Biochemist: A lone arginine sits among several acidic residues at this site on the target, a PPPDE domain-containing protein from Polyporales. Its partner here is a helical minibinder of 93 residues.

The target sequence is: MANVGVYTLQVTQSWRGKDAYGNIFPLHWALTIRTSGSDARPIGKIYNAAGNIDTFFYETLSDAPLTNSNWRGDLKVGNIPADALPAMERILEGEVPVVRNNYNWNCQNWVWSALRRLRQKGFNISPTTWDSLVSDMNSLLDAWESGDI

The starting binder is: SSSEDEADGNLTKPEAEAKAREILQEIIEAGKAGDEDAYYDLVYRLRKVLRNLNPKDKAAAAAELLAELLRQENPELFPEAIDLLERIVRKAQ

The predicted pose of the binder on its target:
Amino acid sequence: MANVGVYTLQVTQSWRGKDAYGNIFPLHWALTIRTSGSDARPIGKIYNAAGNIDTFFYETLSDAPLTNSNWRGDLKVGNIPADALPAMERILEGEVPVVRNNYNWNCQNWVWSALRRLRQKGFNISPTTWDSLVSDMNSLLDAWESGDI
Amino acid sequence: SSSEDEADGNLTKPEAEAKAREILQEIIEAGKAGDEDAYYDLVYRLRKVLRNLNPKDKAAAAAELLAELLRQENPELFPEAIDLLERIVRKAQ
Repeated sequence: MANVGVYTLQVTQSWRGKDAYGNIFPLHWALTIRTSGSDARPIGKIYNAAGNIDTFFYETLSDAPLTNSNWRGDLKVGNIPADALPAMERILEGEVPVVRNNYNWNCQNWVWSALRRLRQKGFNISPTTWDSLVSDMNSLLDAWESGDI
Repeated sequence: SSSEDEADGNLTKPEAEAKAREILQEIIEAGKAGDEDAYYDLVYRLRKVLRNLNPKDKAAAAAELLAELLRQENPELFPEAIDLLERIVRKAQ
């Protein structure tokens, strides 16, 4: 099918544990797209900044499980036509910087920058603020803790 | 299926409680049979059915279902179901 459809773009977050004082580490964020699998075990594409403060790099995975024991929810943030997916991927790889050795930067900042850049490039990305995005992601963590997701 | 998933999202309290018990028995059967696809789908459905209940009723139902799983000869066959139900029970006051 040459003109098959539209993918949902999501922000997916994963548990990373707690520090020595019991504070929750910032959850890991990634952009994800379900391409196959089931509702219980979705499969798809993952785009993120992987690594740590001195080693961050752009990572993409295909045909990957989108959930595991650390999954803490996903938030729909846009719709991507299937024929526009290669253009989106080129932008994520080449136009969204990965920052190292900056205590004010992590994978969540990469996701935020990616969403802003995609919106600037004309992709159908839901308008939001940083504060609203953080609030929505925190609400998903609460929903997971209560068994609602 | 898609139609079963939609039905699971619009249940009254007694319907949700009855459906949750039914799904739990199917989880037990799938886990014993080693049918991973069915098992994960059923745990997903159980979560959706329990969402129809207010927090107090959800916690009570989850506690009943958890006790049933822990009474099974091999509870280690149902780790995702046990984790879900324990979270619900623990979150309740």

How do they meet?

Structural biologist: Every structure and every verdict on binding here comes from computation, not measurement. The binder's helix 3 faces a target loop carrying Asp39, Ala40 and that arginine, Arg41. Binder helices 3, 4 and 5 also meet the end of the target chain, from Trp144 to Ile149. Each trial is compared with the current lead, initially the starting binder.

Biochemist: What does D37L do in helix 3?

Structural biologist: It is predicted to destabilize the complex. The binder's Asp37 forms a salt bridge with target Arg41, while leucine finds no lasting contact. Losing that charge pair is the likely cost.

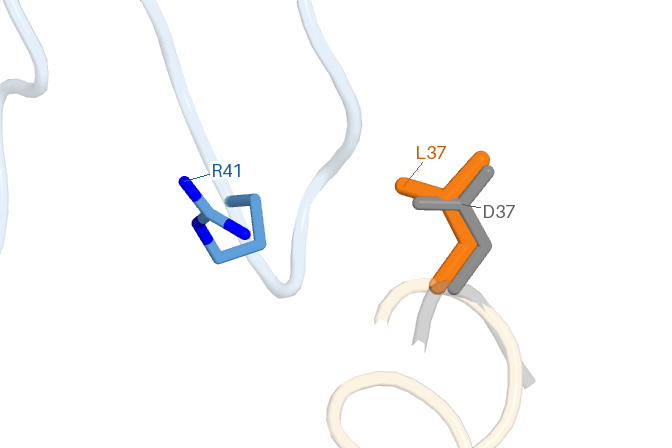
D37L beside target Arg41, with the old side chain in gray, the new one in orange and the target in blue. The close-ups each come from a single predicted structure, whose polar contacts are dashed; the text goes by what most predictions agree on, which may be fewer bonds.

Biochemist: And R51E, farther along that helix?

Structural biologist: This mutation is expected to hurt. Binder Arg51 lies against target Asp148 and hydrogen-bonds to its backbone. Glutamate only grazes that residue, cannot donate the same bond, and brings a negative charge toward an acidic partner.

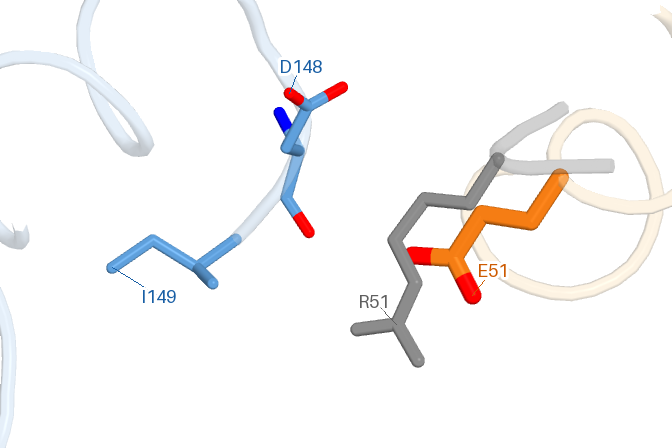
R51E with target Asp148 and Ile149.

Biochemist: What about R87N, in helix 5?

Structural biologist: It is predicted to destabilize the complex severely. Binder Arg87 rests against target Trp144 and donates a hydrogen bond to its backbone. Asparagine may be too short to do both, but the variant has no reliable docked arrangement from which to read new contacts.

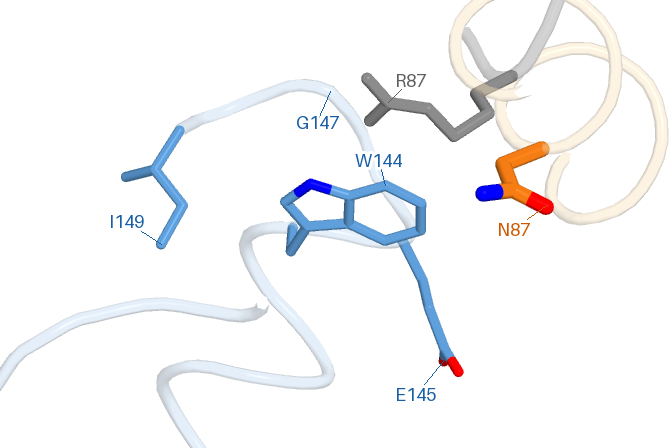
R87N with target Trp144, Glu145, Gly147 and Ile149.

Biochemist: How does R87A compare with the current lead?

Structural biologist: Alanine is also expected to hurt badly, and the binder again cannot be placed with confidence. A methyl group offers no hydrogen bond and little surface, so it presumably gives up both of arginine's interactions with target Trp144.

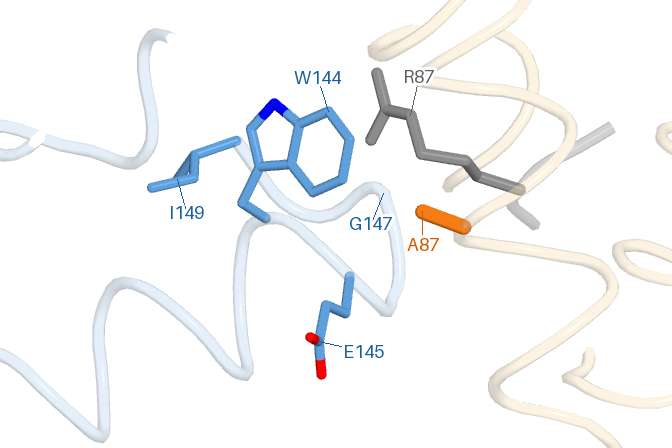
R87A with target Trp144, Glu145, Gly147 and Ile149.

Biochemist: Back in helix 3, what happens with E36K?

Structural biologist: The charge reversal is predicted to destabilize the complex. Binder Glu36, like its neighbor Asp37, makes a salt bridge with target Arg41, whereas lysine has no consistent partner. Both acids appear useful, since neither makes up for replacing the other.

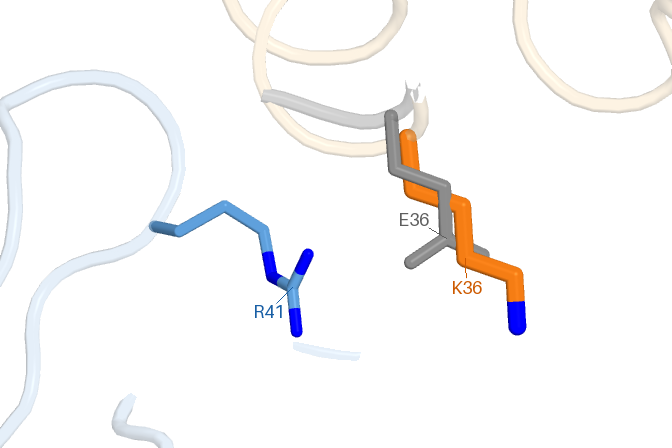
E36K beside target Arg41.

Biochemist: How does R47Y fare?

Structural biologist: It is expected to hurt a great deal. From helix 3, binder Arg47 lies along target Gly147, Asp148 and Ile149. With tyrosine, no trustworthy binding mode emerges. A broad, rigid ring may be unable to follow this stretch as a flexible chain can.

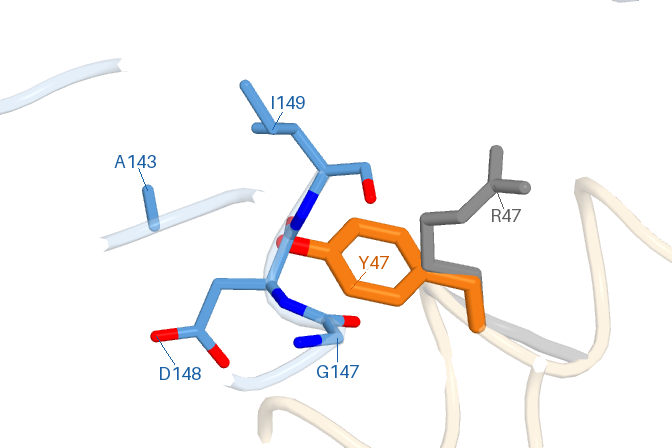
R47Y laid onto the earlier design's pose, with target Ala143, Gly147, Asp148 and Ile149.

Biochemist: What comes of Y40E?

Structural biologist: This is predicted to destabilize the complex strongly. Binder Tyr40, in helix 3, presses against target Arg41, and the glutamate variant's placement is uncertain. An acid might seem a natural partner for arginine, but an aromatic ring offers a broad face that also attracts cations. I infer that this position needs that surface more than another negative charge.

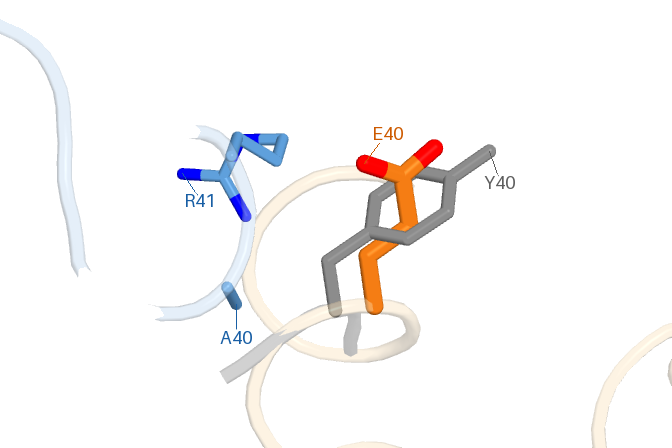
Y40E with target Ala40 and Arg41.

Biochemist: And the R47Q trial?

Structural biologist: Predicted stability is about unchanged, so the current lead stays. Binder Gln47 still lies against target Gly147, Asp148 and Ile149, and adds hydrogen bonds to the backbones of Gly147 and Ile149. Positive charge therefore seems dispensable here. New hydrogen bonds need not bring a net gain, since polar groups give up bonds to water to form them.

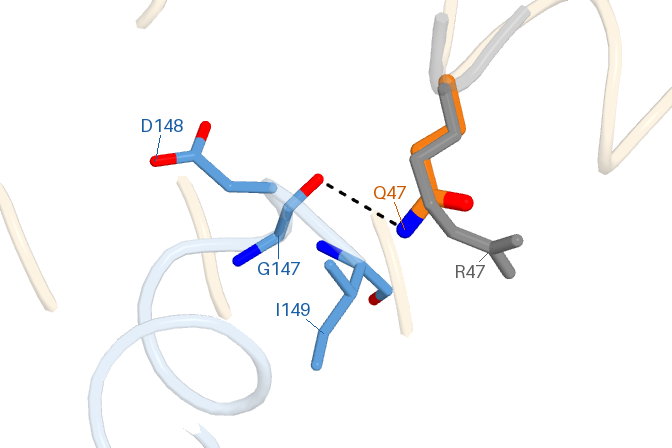
R47Q with target Gly147, Asp148 and Ile149.

Biochemist: What is the effect of R51H?

Structural biologist: Histidine is expected to hurt. It keeps contact with target Asp148 but lacks the backbone hydrogen bond that binder Arg51 makes. Together with the glutamate result, this suggests that arginine's reach and positively charged, hydrogen-donating tip matter beyond simple contact.

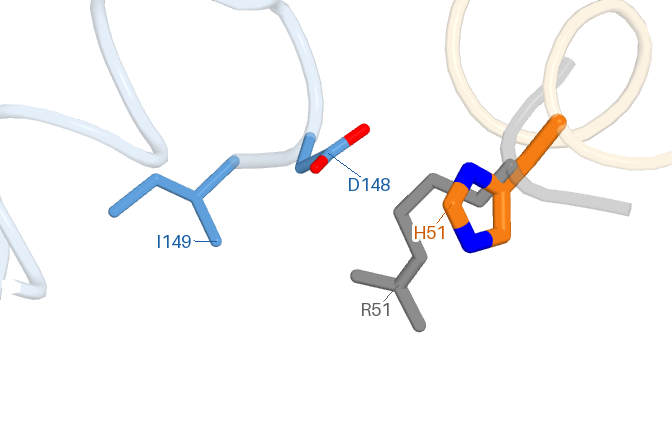
R51H with target Asp148 and Ile149.

Biochemist: What about two helix 3 mutations together, Y44I/R51S?

Structural biologist: The pair is predicted to destabilize the complex. Binder Tyr44 covers target Asp39 and Ala40, while isoleucine reaches only Ala40. Binder Ser51 hydrogen-bonds to target Asp148, but without arginine's packing or its bond to the backbone.

Elsewhere, binder Arg87 gains contact with target Glu145, binder Lys91 loses its packing against target Ser146, and binder Asp5 is no longer near the like charge of target Asp39. The cost cannot be assigned to either mutation alone.

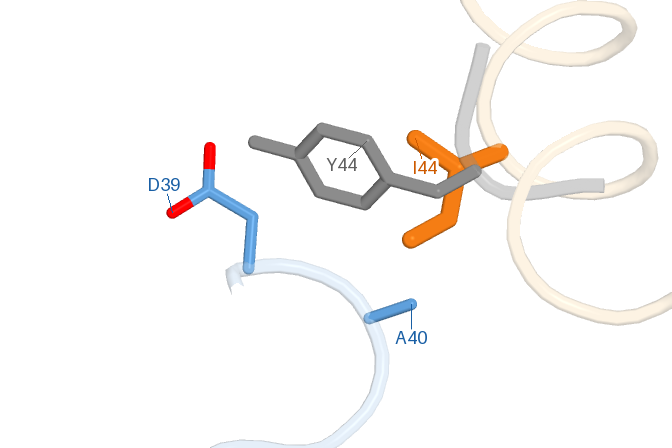
Y44I with target Asp39 and Ala40.

Biochemist: How does R87M turn out?

Structural biologist: It is expected to hurt severely, and no dependable docking replaces the contacts of binder Arg87 with target Trp144. Methionine is long and flexible but cannot donate the backbone hydrogen bond. Taken with asparagine and alanine, it suggests that length alone is insufficient and that arginine's guanidinium group matters.

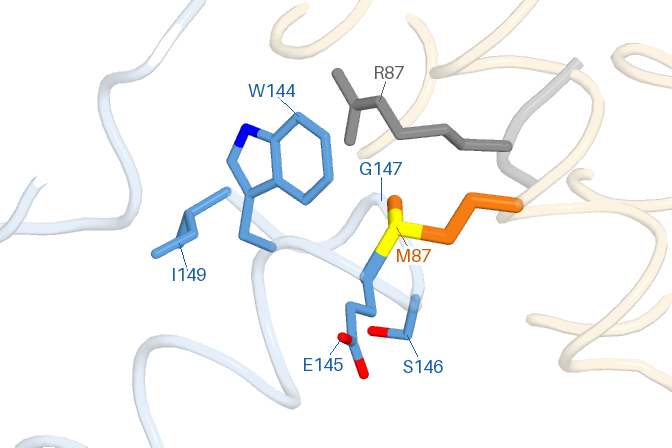
R87M with target Trp144, Glu145, Ser146, Gly147 and Ile149.

Biochemist: What does K56E do in helix 4?

Structural biologist: It is predicted to stabilize the complex, and this variant becomes the current lead. Neither Lys56 nor Glu56 of the binder holds a steady contact with the target, so contacts do not explain the gain. A more negative binder might suit this acidic site at long range, but that is conjecture.

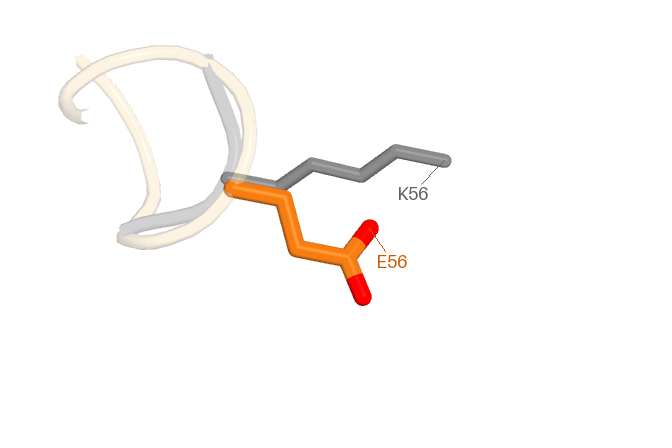
K56E, with no target residue close enough to be drawn.

Biochemist: And N74K, in a binder loop?

Structural biologist: That is expected neither to help nor to hurt appreciably. Asparagine and lysine both lack a persistent target contact there, which fits the neutral result. The current lead still carries only K56E.

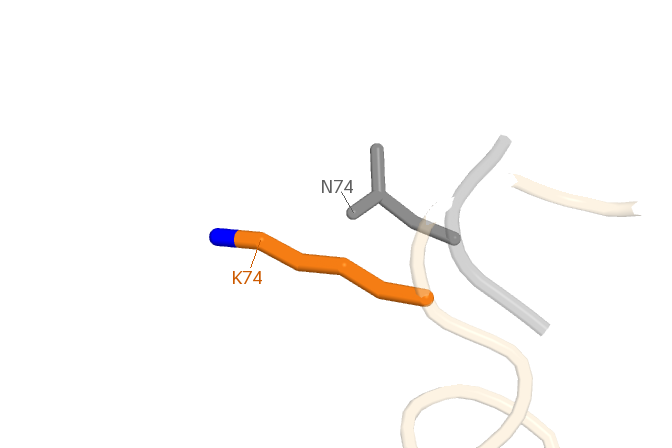
N74K, with no target residue near enough to be shown.

Biochemist: What happens with Y44F/R87K?

Structural biologist: Together they are predicted to destabilize the complex greatly. In the current lead, binder Tyr44 meets target Asp39 and Ala40, and binder Arg87 engages target Trp144. The variant cannot be positioned reliably. Lysine keeps the charge but lacks arginine's flat guanidinium, which would fit the other losses at that position. However, the tyrosine hydroxyl disappears too, and either change could be responsible.

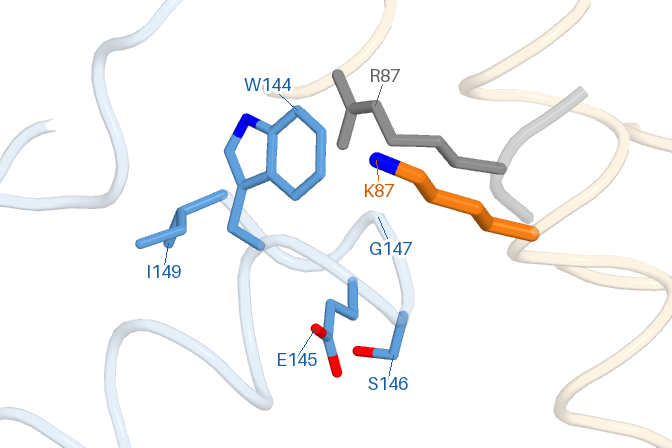
R87K with target Trp144, Glu145, Ser146, Gly147 and Ile149.

Biochemist: What about Y44S by itself?

Structural biologist: Serine is expected to hurt. The contacts of binder Tyr44 with target Asp39 and Ala40 vanish, and nothing stable replaces them. This trial isolates the position, and suggests that a hydroxyl on a short side chain cannot stand in for tyrosine's reach and surface.

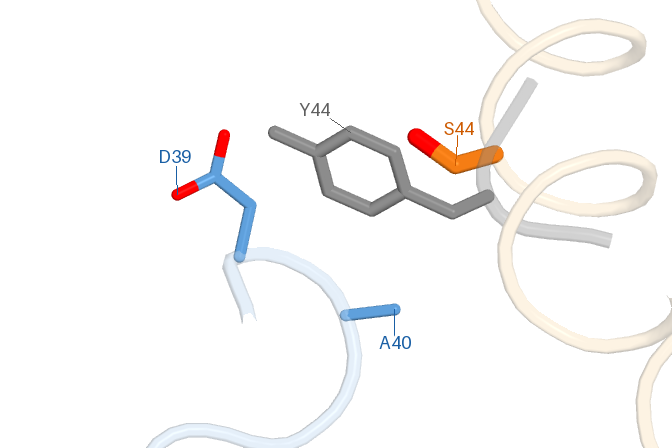
Y44S with target Asp39 and Ala40.

Biochemist: And Y44F/K58R?

Structural biologist: This combination is predicted to destabilize the complex sharply. Binder Lys58, in helix 4, hydrogen-bonds to the backbone of target Ser146 and forms a salt bridge with target Asp148, while binder Tyr44 sits against target Asp39 and Ala40. The variant's arrangement is too uncertain to show what survives. Arginine may fit poorly where lysine sits, or the missing hydroxyl may matter. Both pairs containing Y44F fare very badly, but neither isolates it.

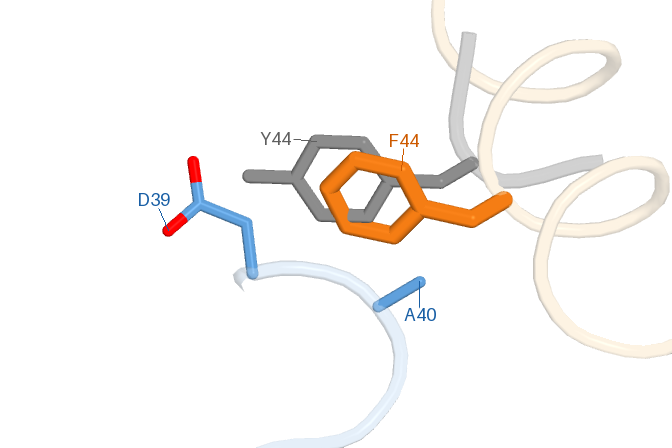
Y44F with target Asp39 and Ala40.

Biochemist: How does Y40F/L70Q fare?

Structural biologist: The pair is expected to help, and both mutations join K56E in the current lead. Binder Phe40 rests against target Arg41 as tyrosine does, so that contact needs no hydroxyl. Binder position 70, in helix 4, has no sustained target contact as either leucine or glutamine. Binder Arg47 also gains a hydrogen bond to the backbone of target Asp148. Which mutation supplies the benefit is unresolved.

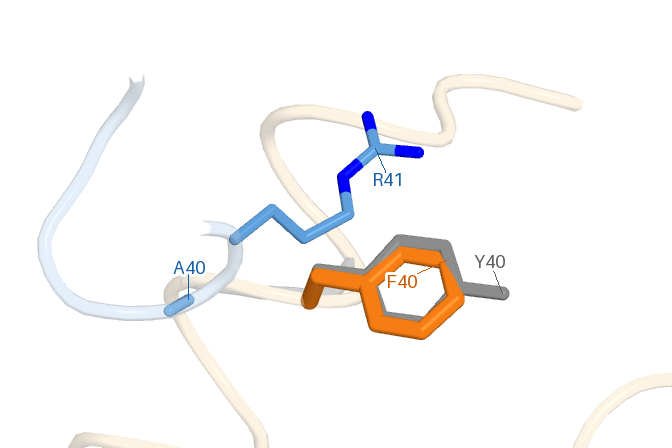
Y40F with target Ala40 and Arg41.

Biochemist: What does R47M do?

Structural biologist: It is predicted to stabilize the complex greatly, and it enters the current lead. Binder Met47 nestles against target Asp148 and Ile149, giving up arginine's contact with target Gly147 and its hydrogen bond to the Asp148 backbone.

A flexible, nonpolar chain plausibly suits the target's isoleucine and costs less to remove from water than a charged one. That reading also fits the earlier variants, since flexible but polar glutamine makes little difference and bulky, rigid tyrosine does very poorly.

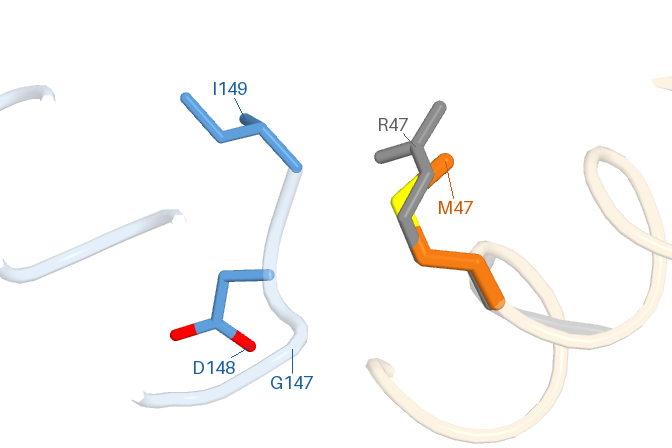
R47M with target Gly147, Asp148 and Ile149.

Biochemist: Which design comes out best overall?

Structural biologist: The one carrying Y40F/R47M/K56E/L70Q. It is predicted to form a far more stable complex than the starting binder, and its interface is modelled with confidence.

Its sequence is: SSSEDEADGNLTKPEAEAKAREILQEIIEAGKAGDEDAYFDLVYRLMKVLRNLNPEDKAAAAAELLAELQRQENPELFPEAIDLLERIVRKAQ

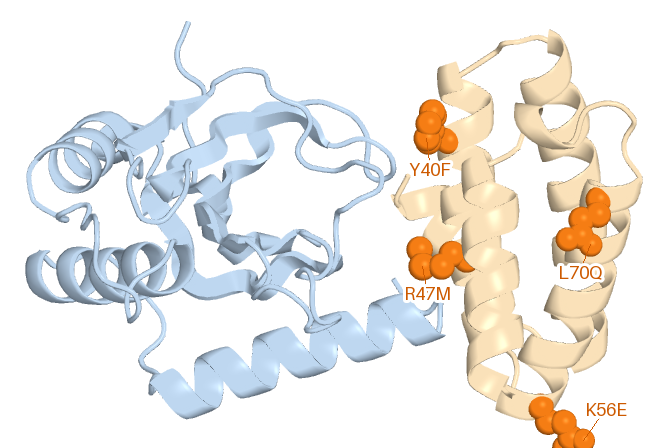
The whole final complex, with the target in pale blue, the binder in pale orange and the side chains that differ from the start as orange spheres.

Biochemist: So what does this target want from a binder?

Structural biologist: Around target Arg41, the predictions favor acids at binder positions 36 and 37 and an aromatic ring at 40. Beside them, they favor binder Tyr44 over target Asp39 and Ala40.

Along the end of the target chain, they favor flexible, nonpolar methionine at binder position 47, and long basic side chains that reach the target's backbone: binder Arg51 to target Asp148, and especially binder Arg87 to target Trp144. Binder Lys58 makes a similar bond to target Ser146, though no trial changes it alone. Binder Leu84 and Ile88 cover target Gly147, and binder Lys91 touches target Ser146, but their importance is untested.

The predictions argue against removing the binder's acids at 36 or 37, putting an acid at 40 or tyrosine at 47, shrinking Tyr44, and replacing Arg51 or Arg87. They favor choosing each side chain for its immediate surroundings: beside the same acidic stretch of the target, binder position 51 does best with arginine and position 47 with methionine.